# Fitting an antibody Fv to a MerR family regulator

A phenylalanine on a helix stands out at this site, where many of the other side chains carry a charge. It belongs to the target, a MerR family transcriptional regulator from Paenibacillus albiflavus, possibly just one domain of it.

Target sequence: MGKEMDQMRIGEFICKAGATKDTIRHYEDLGLIQSKQANGTRRYTDKHLEDYEVIQELKGYGLKLKDIQLIFAMKNNYGCGNSELIKEAHDSLKLQLDVLSKEEEELRNRRIKLEELVRSMHELHN

Starting Fv: VH: QVQLVESGGGVVQPGRSLRLSCAASGFTVSDYNMHWVRQAPGKGLEWVALIKRLKGRKYYADSVKGRFTISRDNSKNTVYLQVNTLRAEDTALYYCAREAGGVLNFFFRYLEYWGQGTLVTVSS VL: QSVLTQPPSVSAAPGQMVTISCSGSSSDIGRSGMSWYQHLPGTAPKLLIYDNSKRPSGIPDRFSGSKSGTSVTLGITGLQTGDEADYYCGTLEKDRQVWVFGGGTKLTVL

Nothing here is measured: the structures are predicted, and each change is judged by how a model rates the interface. Numbering runs sequentially along each chain, without an antibody scheme. Binder residues are marked heavy-chain or light-chain, and all others belong to the target. Each variant is built on the best design so far, the incumbent, and is carried forward only if it ranks better.

## Variant 1

Heavy-chain Y59F/F106Y with light-chain D95G ranks about level with the start, which remains the incumbent. Heavy-chain Phe59 still rests on Asp46 without the hydroxyl. In a shifted pose, heavy-chain Tyr106 keeps Val54, Phe72 and Lys75 but leaves Ile71. Light-chain Gly95 gives up the Lys36 salt bridge, while heavy-chain Arg57 gains one to Asp46, so gains and losses may cancel.

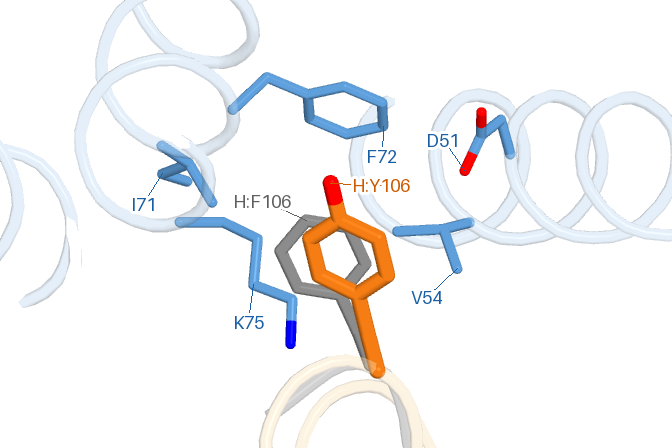
Heavy-chain F106Y beside target Asp51, Val54, Ile71, Phe72 and Lys75, with the old side chain gray, the new one orange and the target blue. The close-ups each come from a single predicted structure, whose polar contacts are dashed; the text goes by what most predictions agree on, which may be fewer bonds.

## Variant 2

Light-chain S32T/R96N leaves the ranking essentially unchanged. Light-chain Thr32 loses a faint contact with Cys80, and light-chain Asn96 trades the Asp6 salt bridge for a brush against Lys47 and Glu50. That bridge appears dispensable.

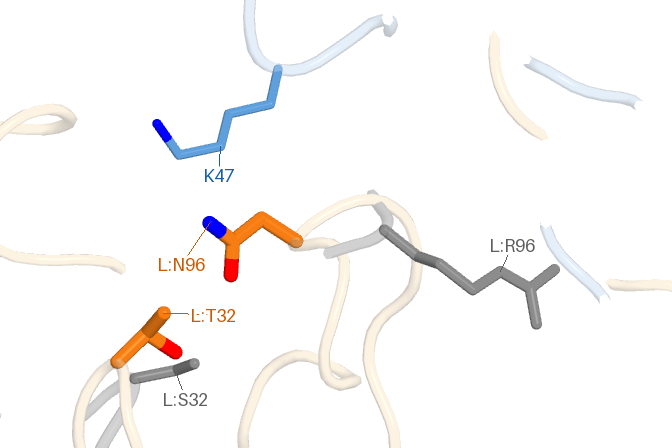
Light-chain S32T/R96N near target Lys47, with the old binder laid onto the new pose.

## Variant 3

Heavy-chain Y59H with light-chain K94S is predicted to bind better and becomes the incumbent. Heavy-chain His59 lies against Asp46, as the tyrosine did. Light-chain Ser94, in CDR-L3, grazes Lys47, where the lysine had no steady contact.

Light-chain Asp95 gains backbone hydrogen bonds to Asp46 and Lys47, and heavy-chain Lys52 adds a salt bridge to Glu53. Removing a positive charge near Lys47 may let the loop settle, though neither substitution is tested alone.

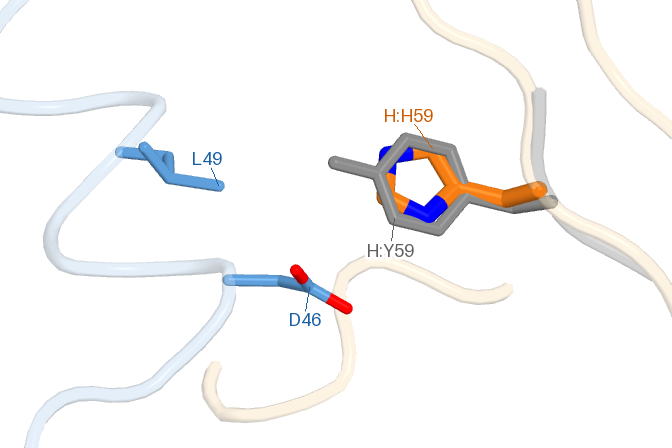
Heavy-chain Y59H beside target Asp46 and Leu49.

## Variant 4

Heavy-chain R57N with light-chain G33H/D95L ranks far worse. In CDR-H2, neutral heavy-chain Asn57 cannot replace the arginine's salt bridges to Glu50 and Glu53. Light-chain Leu95 loses both the Lys36 bridge and the backbone bonds. These losses probably outweigh the new hydrogen bond from light-chain His33 to the Cys80 backbone.

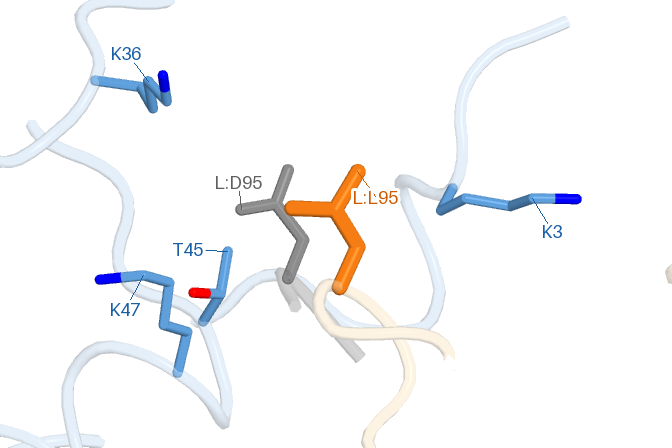
Light-chain D95L beside target Lys3, Lys36, Thr45 and Lys47.

## Variant 5

Predicted binding worsens with heavy-chain F107Y and light-chain S94G/D95S. The pose shifts, and heavy-chain Tyr107 leaves the hydrophobic Leu85, Ile86 and Ala89 for Met74 and Lys75, hydrogen bonding to the Ile71 backbone. Light-chain Gly94 still skims Lys47. Light-chain Ser95 keeps the backbone bonds but has no charge to pair with Lys36.

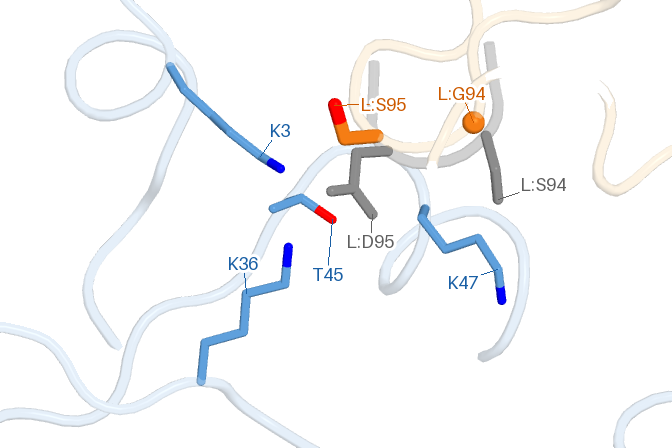
Light-chain S94G/D95S beside target Lys3, Lys36, Thr45 and Lys47.

## Variant 6

Heavy-chain F107L plus light-chain D95G falls far below the incumbent. The smaller heavy-chain Leu107 holds Leu85 and gains a backbone bond to Gly81, but lets go of Ile86 and Ala89. Light-chain Gly95 makes no steady contact. Variant 1 tolerates that glycine, so the cost may come from the lost ring, or from losing backbone bonds the starting design never had.

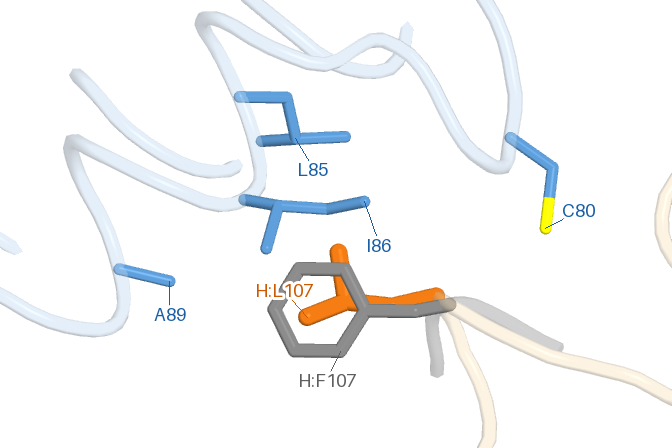
Heavy-chain F107L beside target Cys80, Leu85, Ile86 and Ala89.

## Variant 7

Heavy-chain K52Y/F106W is predicted to bind worse. In CDR-H3, heavy-chain Trp106 retains the phenylalanine's contacts and adds a hydrogen bond to Asp51. Heavy-chain Tyr52, however, only skims Glu50, where the lysine paired with both Glu50 and Glu53. The missing charge is the likelier cause.

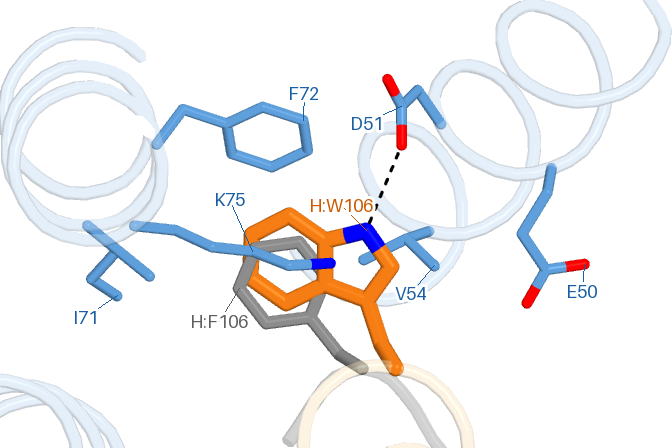
Heavy-chain F106W beside target Glu50, Asp51, Val54, Ile71, Phe72 and Lys75.

## Variant 8

With heavy-chain K52Y/R53M/F106L, the ranking drops steeply. Heavy-chain Tyr52 sits against Glu50 with no charge to offer, and heavy-chain Met53 abandons the Glu57 salt bridge. Heavy-chain Leu106 reaches Val54 and Phe72 but no longer Ile71 or Lys75. Poorer charge pairing and thinner packing plausibly add up.

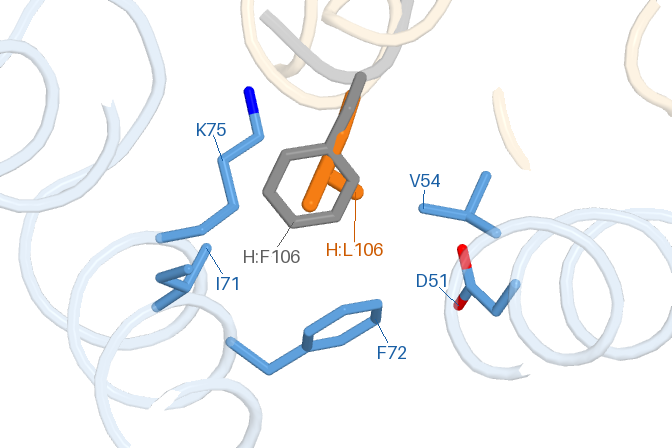
Heavy-chain F106L beside target Asp51, Val54, Ile71, Phe72 and Lys75.

## Variant 9

Heavy-chain K52R with light-chain Q97K ranks far worse. Heavy-chain Arg52 keeps the Glu50 bridge but misses Glu53. Light-chain Lys97 also pairs with Glu50 and leaves Asp46, as does the backbone of light-chain Asp95. Crowding positive groups around one glutamate may be unhelpful, but the contacts do not readily explain so large a drop.

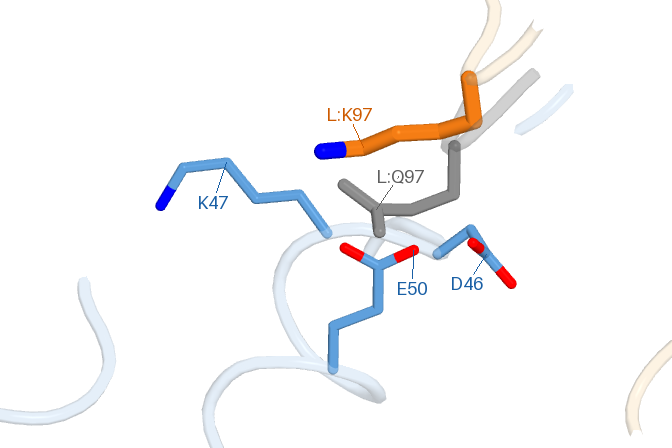
Light-chain Q97K beside target Asp46, Lys47 and Glu50.

## Variant 10

Light-chain G33Y/D95Y is predicted to bind less well. Light-chain Tyr33 adds packing on Cys80 and Gly81. Light-chain Tyr95 leans on Lys36 in place of the salt bridge and loses the backbone bond to Asp46. Aromatic bulk seems a poor exchange for those polar contacts.

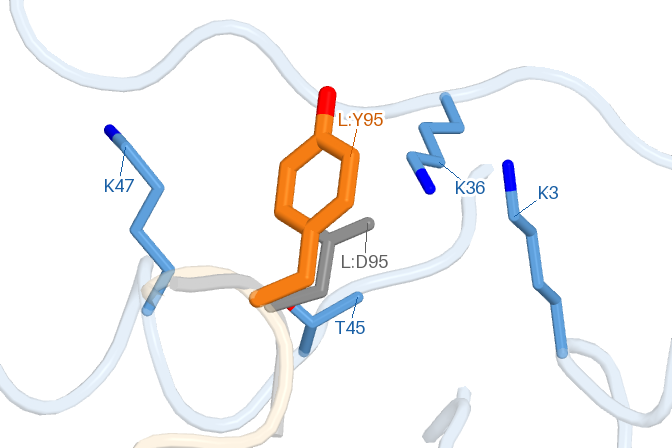
Light-chain D95Y beside target Lys3, Lys36, Thr45 and Lys47.

## Variant 11

Light-chain S32Y/Q97I ranks worse. Light-chain Tyr32 makes fuller contact with Cys80 than the serine did, and light-chain Ile97 meets the same Asp46, Lys47 and Glu50 as the glutamine. No lost contact explains the result, though a hydrocarbon side chain may sit poorly among those charges.

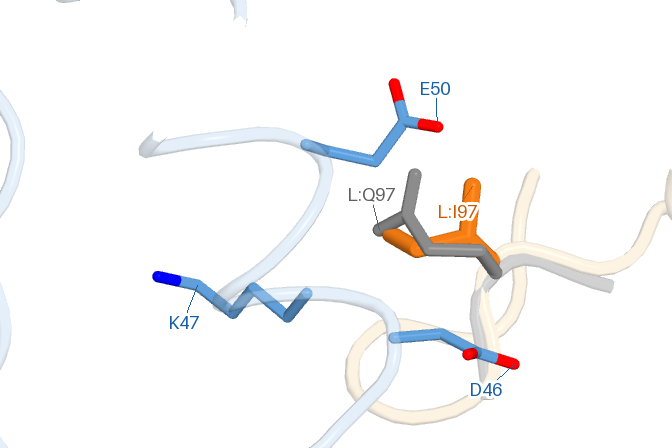
Light-chain Q97I beside target Asp46, Lys47 and Glu50.

## Variant 12

Heavy-chain R53K/R57T with light-chain D95L is predicted to bind far worse. The model cannot place this variant reliably, so its contacts are unknown. The replaced residues made salt bridges to Glu57, Glu50, Glu53 and Lys36, and only the lysine substitution preserves a charge.

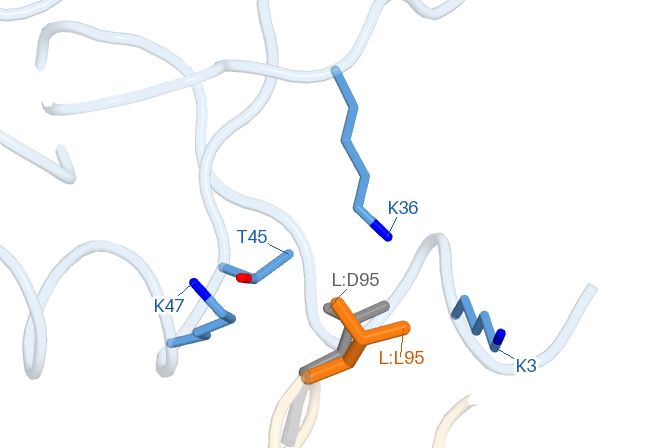
Light-chain D95L near target Lys3, Lys36, Thr45 and Lys47, with the variant laid onto the earlier design's pose.

## Variant 13

Heavy-chain V103I/Y110Q ranks better and takes over as the incumbent. Heavy-chain Val103 touched only Glu57, whereas the isoleucine, one carbon larger, also reaches Leu58 and Tyr61. Backbone bonds form from heavy-chain Phe107 to Gly81 and from light-chain Arg31 to Cys80.

Fuller hydrophobic packing is the natural reading. Heavy-chain position 110 has no steady target contact before or after, but could contribute through the shape of CDR-H3.

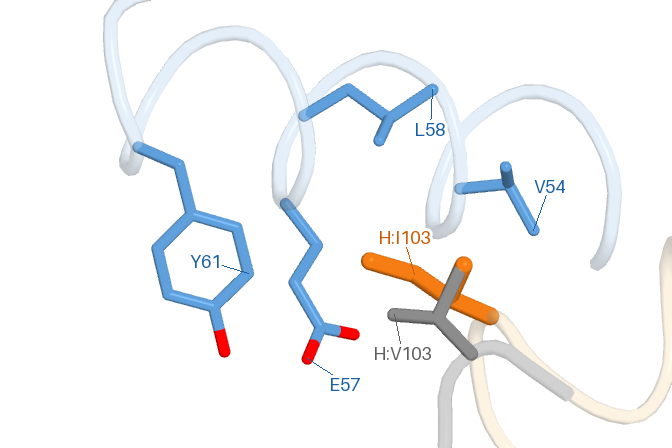
Heavy-chain V103I beside target Val54, Glu57, Leu58 and Tyr61.

## Variant 14

Heavy-chain H59Y/N105S/F106Y improves predicted binding and is carried forward. Heavy-chain Tyr59 returns to Asp46, and heavy-chain Ser105, like the asparagine, has no steady contact. Heavy-chain Tyr106 keeps Val54, Phe72 and Lys75, gives up Ile71 and the Lys75 backbone bond, and adds packing on Glu50 and Asp51 plus a hydrogen bond to Asp51.

The pose shifts: heavy-chain Arg57 bonds to the Lys16 backbone, heavy-chain Ile103 trades Tyr61 for Val54, and heavy-chain Phe107 leaves Gly81 and Leu85. Tyrosine looks suited to a hydrophobic patch with an acidic rim. Still, variant 1 carries F106Y without a gain, so context probably matters.

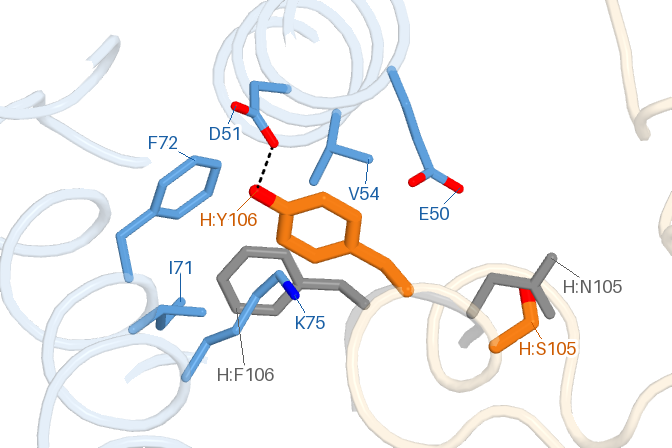
Heavy-chain N105S/F106Y beside target Glu50, Asp51, Val54, Ile71, Phe72 and Lys75.

## Variant 15

Heavy-chain L54T with light-chain S94E ranks about the same, so the incumbent stays. Heavy-chain Thr54 swaps a faint Glu57 contact for a hydrogen bond to Glu53. Light-chain Glu94 stays on Lys47, adding a backbone bond there and a salt bridge to Lys75. These gains may merely offset the cost of shedding water and the loss of Met74 packing by heavy-chain Phe107.

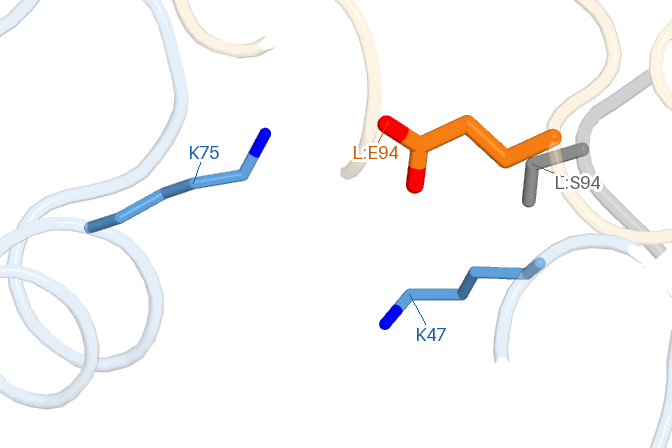
Light-chain S94E beside target Lys47 and Lys75.

## Variant 16

Heavy-chain R57L/I103Q with light-chain R31P is predicted to bind worse. Heavy-chain Leu57 keeps Leu49 but loses the Glu53 bridge and the Lys16 bond. Polar heavy-chain Gln103 exchanges packing on Val54, Glu57 and Leu58 for a hydrogen bond to Tyr61, while light-chain Pro31 merely brushes Gly79 and Cys80. Either heavy-chain substitution could account for the decline.

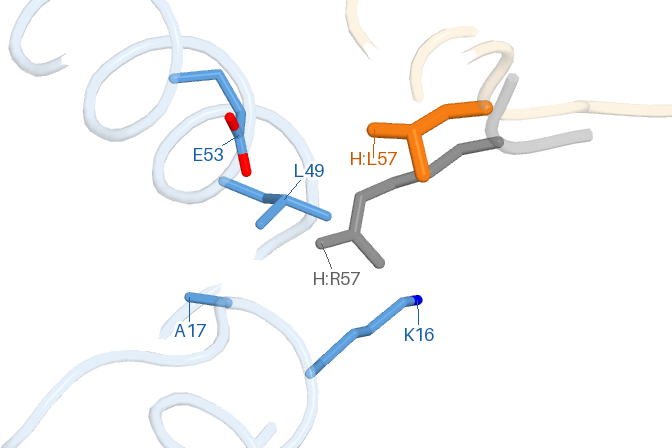
Heavy-chain R57L beside target Lys16, Ala17, Leu49 and Glu53.

## Variant 17

Heavy-chain R57D/Y106H ranks far worse. Heavy-chain Asp57 puts a negative charge next to Glu53, turning attraction into likely repulsion, and the pose shifts. The smaller heavy-chain His106 keeps the Asp51 hydrogen bond but loses packing on Asp51 and Lys75, so both substitutions may contribute.

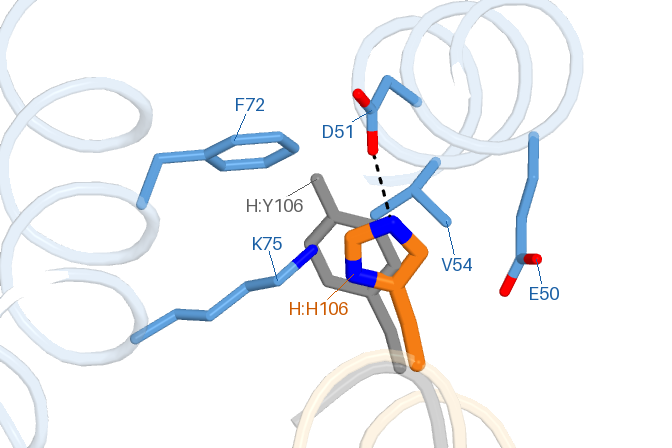
Heavy-chain Y106H beside target Glu50, Asp51, Val54, Phe72 and Lys75.

## The resulting design

Variant 14 is the overall best, ranking far better than the start with a confidently predicted interface. Its net substitutions are heavy-chain V103I/N105S/F106Y/Y110Q and light-chain K94S.

Final Fv: VH: QVQLVESGGGVVQPGRSLRLSCAASGFTVSDYNMHWVRQAPGKGLEWVALIKRLKGRKYYADSVKGRFTISRDNSKNTVYLQVNTLRAEDTALYYCAREAGGILSYFFRQLEYWGQGTLVTVSS VL: QSVLTQPPSVSAAPGQMVTISCSGSSSDIGRSGMSWYQHLPGTAPKLLIYDNSKRPSGIPDRFSGSKSGTSVTLGITGLQTGDEADYYCGTLESDRQVWVFGGGTKLTVL

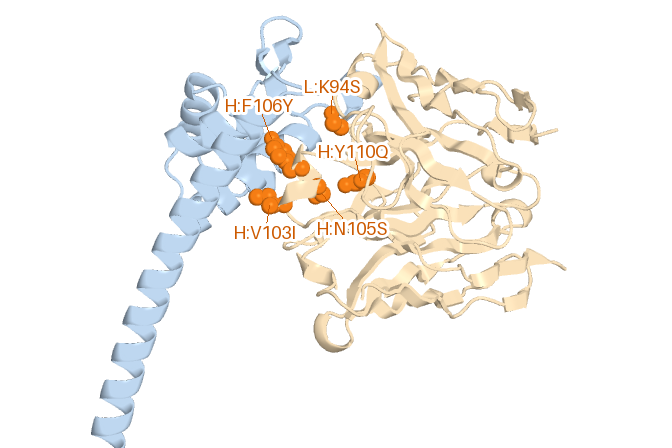
The whole final complex, with the target pale blue, the binder pale orange and side chains that differ from the start as orange spheres.

## What this target wants

The predictions favor positive charge facing the acidic helix: heavy-chain Lys52 and Arg109 at Glu50, heavy-chain Arg57 at Glu53, and heavy-chain Arg53 at Glu57. Every variant replacing heavy-chain Lys52, Arg53 or Arg57 ranks worse, even when the charge is kept, although each also carries other substitutions.

On the hydrophobic surface, they favor heavy-chain Ile103 against Val54 and Leu58, and heavy-chain Phe107 against Ile71, Met74 and Lys75. Heavy-chain position 106 suits an aromatic ring on Val54 and Phe72, with tyrosine also bonding to Asp51 in the best design.

In CDR-L3, the preference is for light-chain Ser94 beside Lys47, with glutamate tolerated, light-chain Asp95 paired with Lys36, and neutral, polar light-chain Gln97 at Asp46 and Glu50.

The predictions argue against an acid facing Glu53, leucine in place of the CDR-H3 rings at heavy-chain 106 and 107, and hydrophobic residues at light-chain 95 or 97. Added bulk near Cys80 makes new contacts, but never appears in a better-ranked design.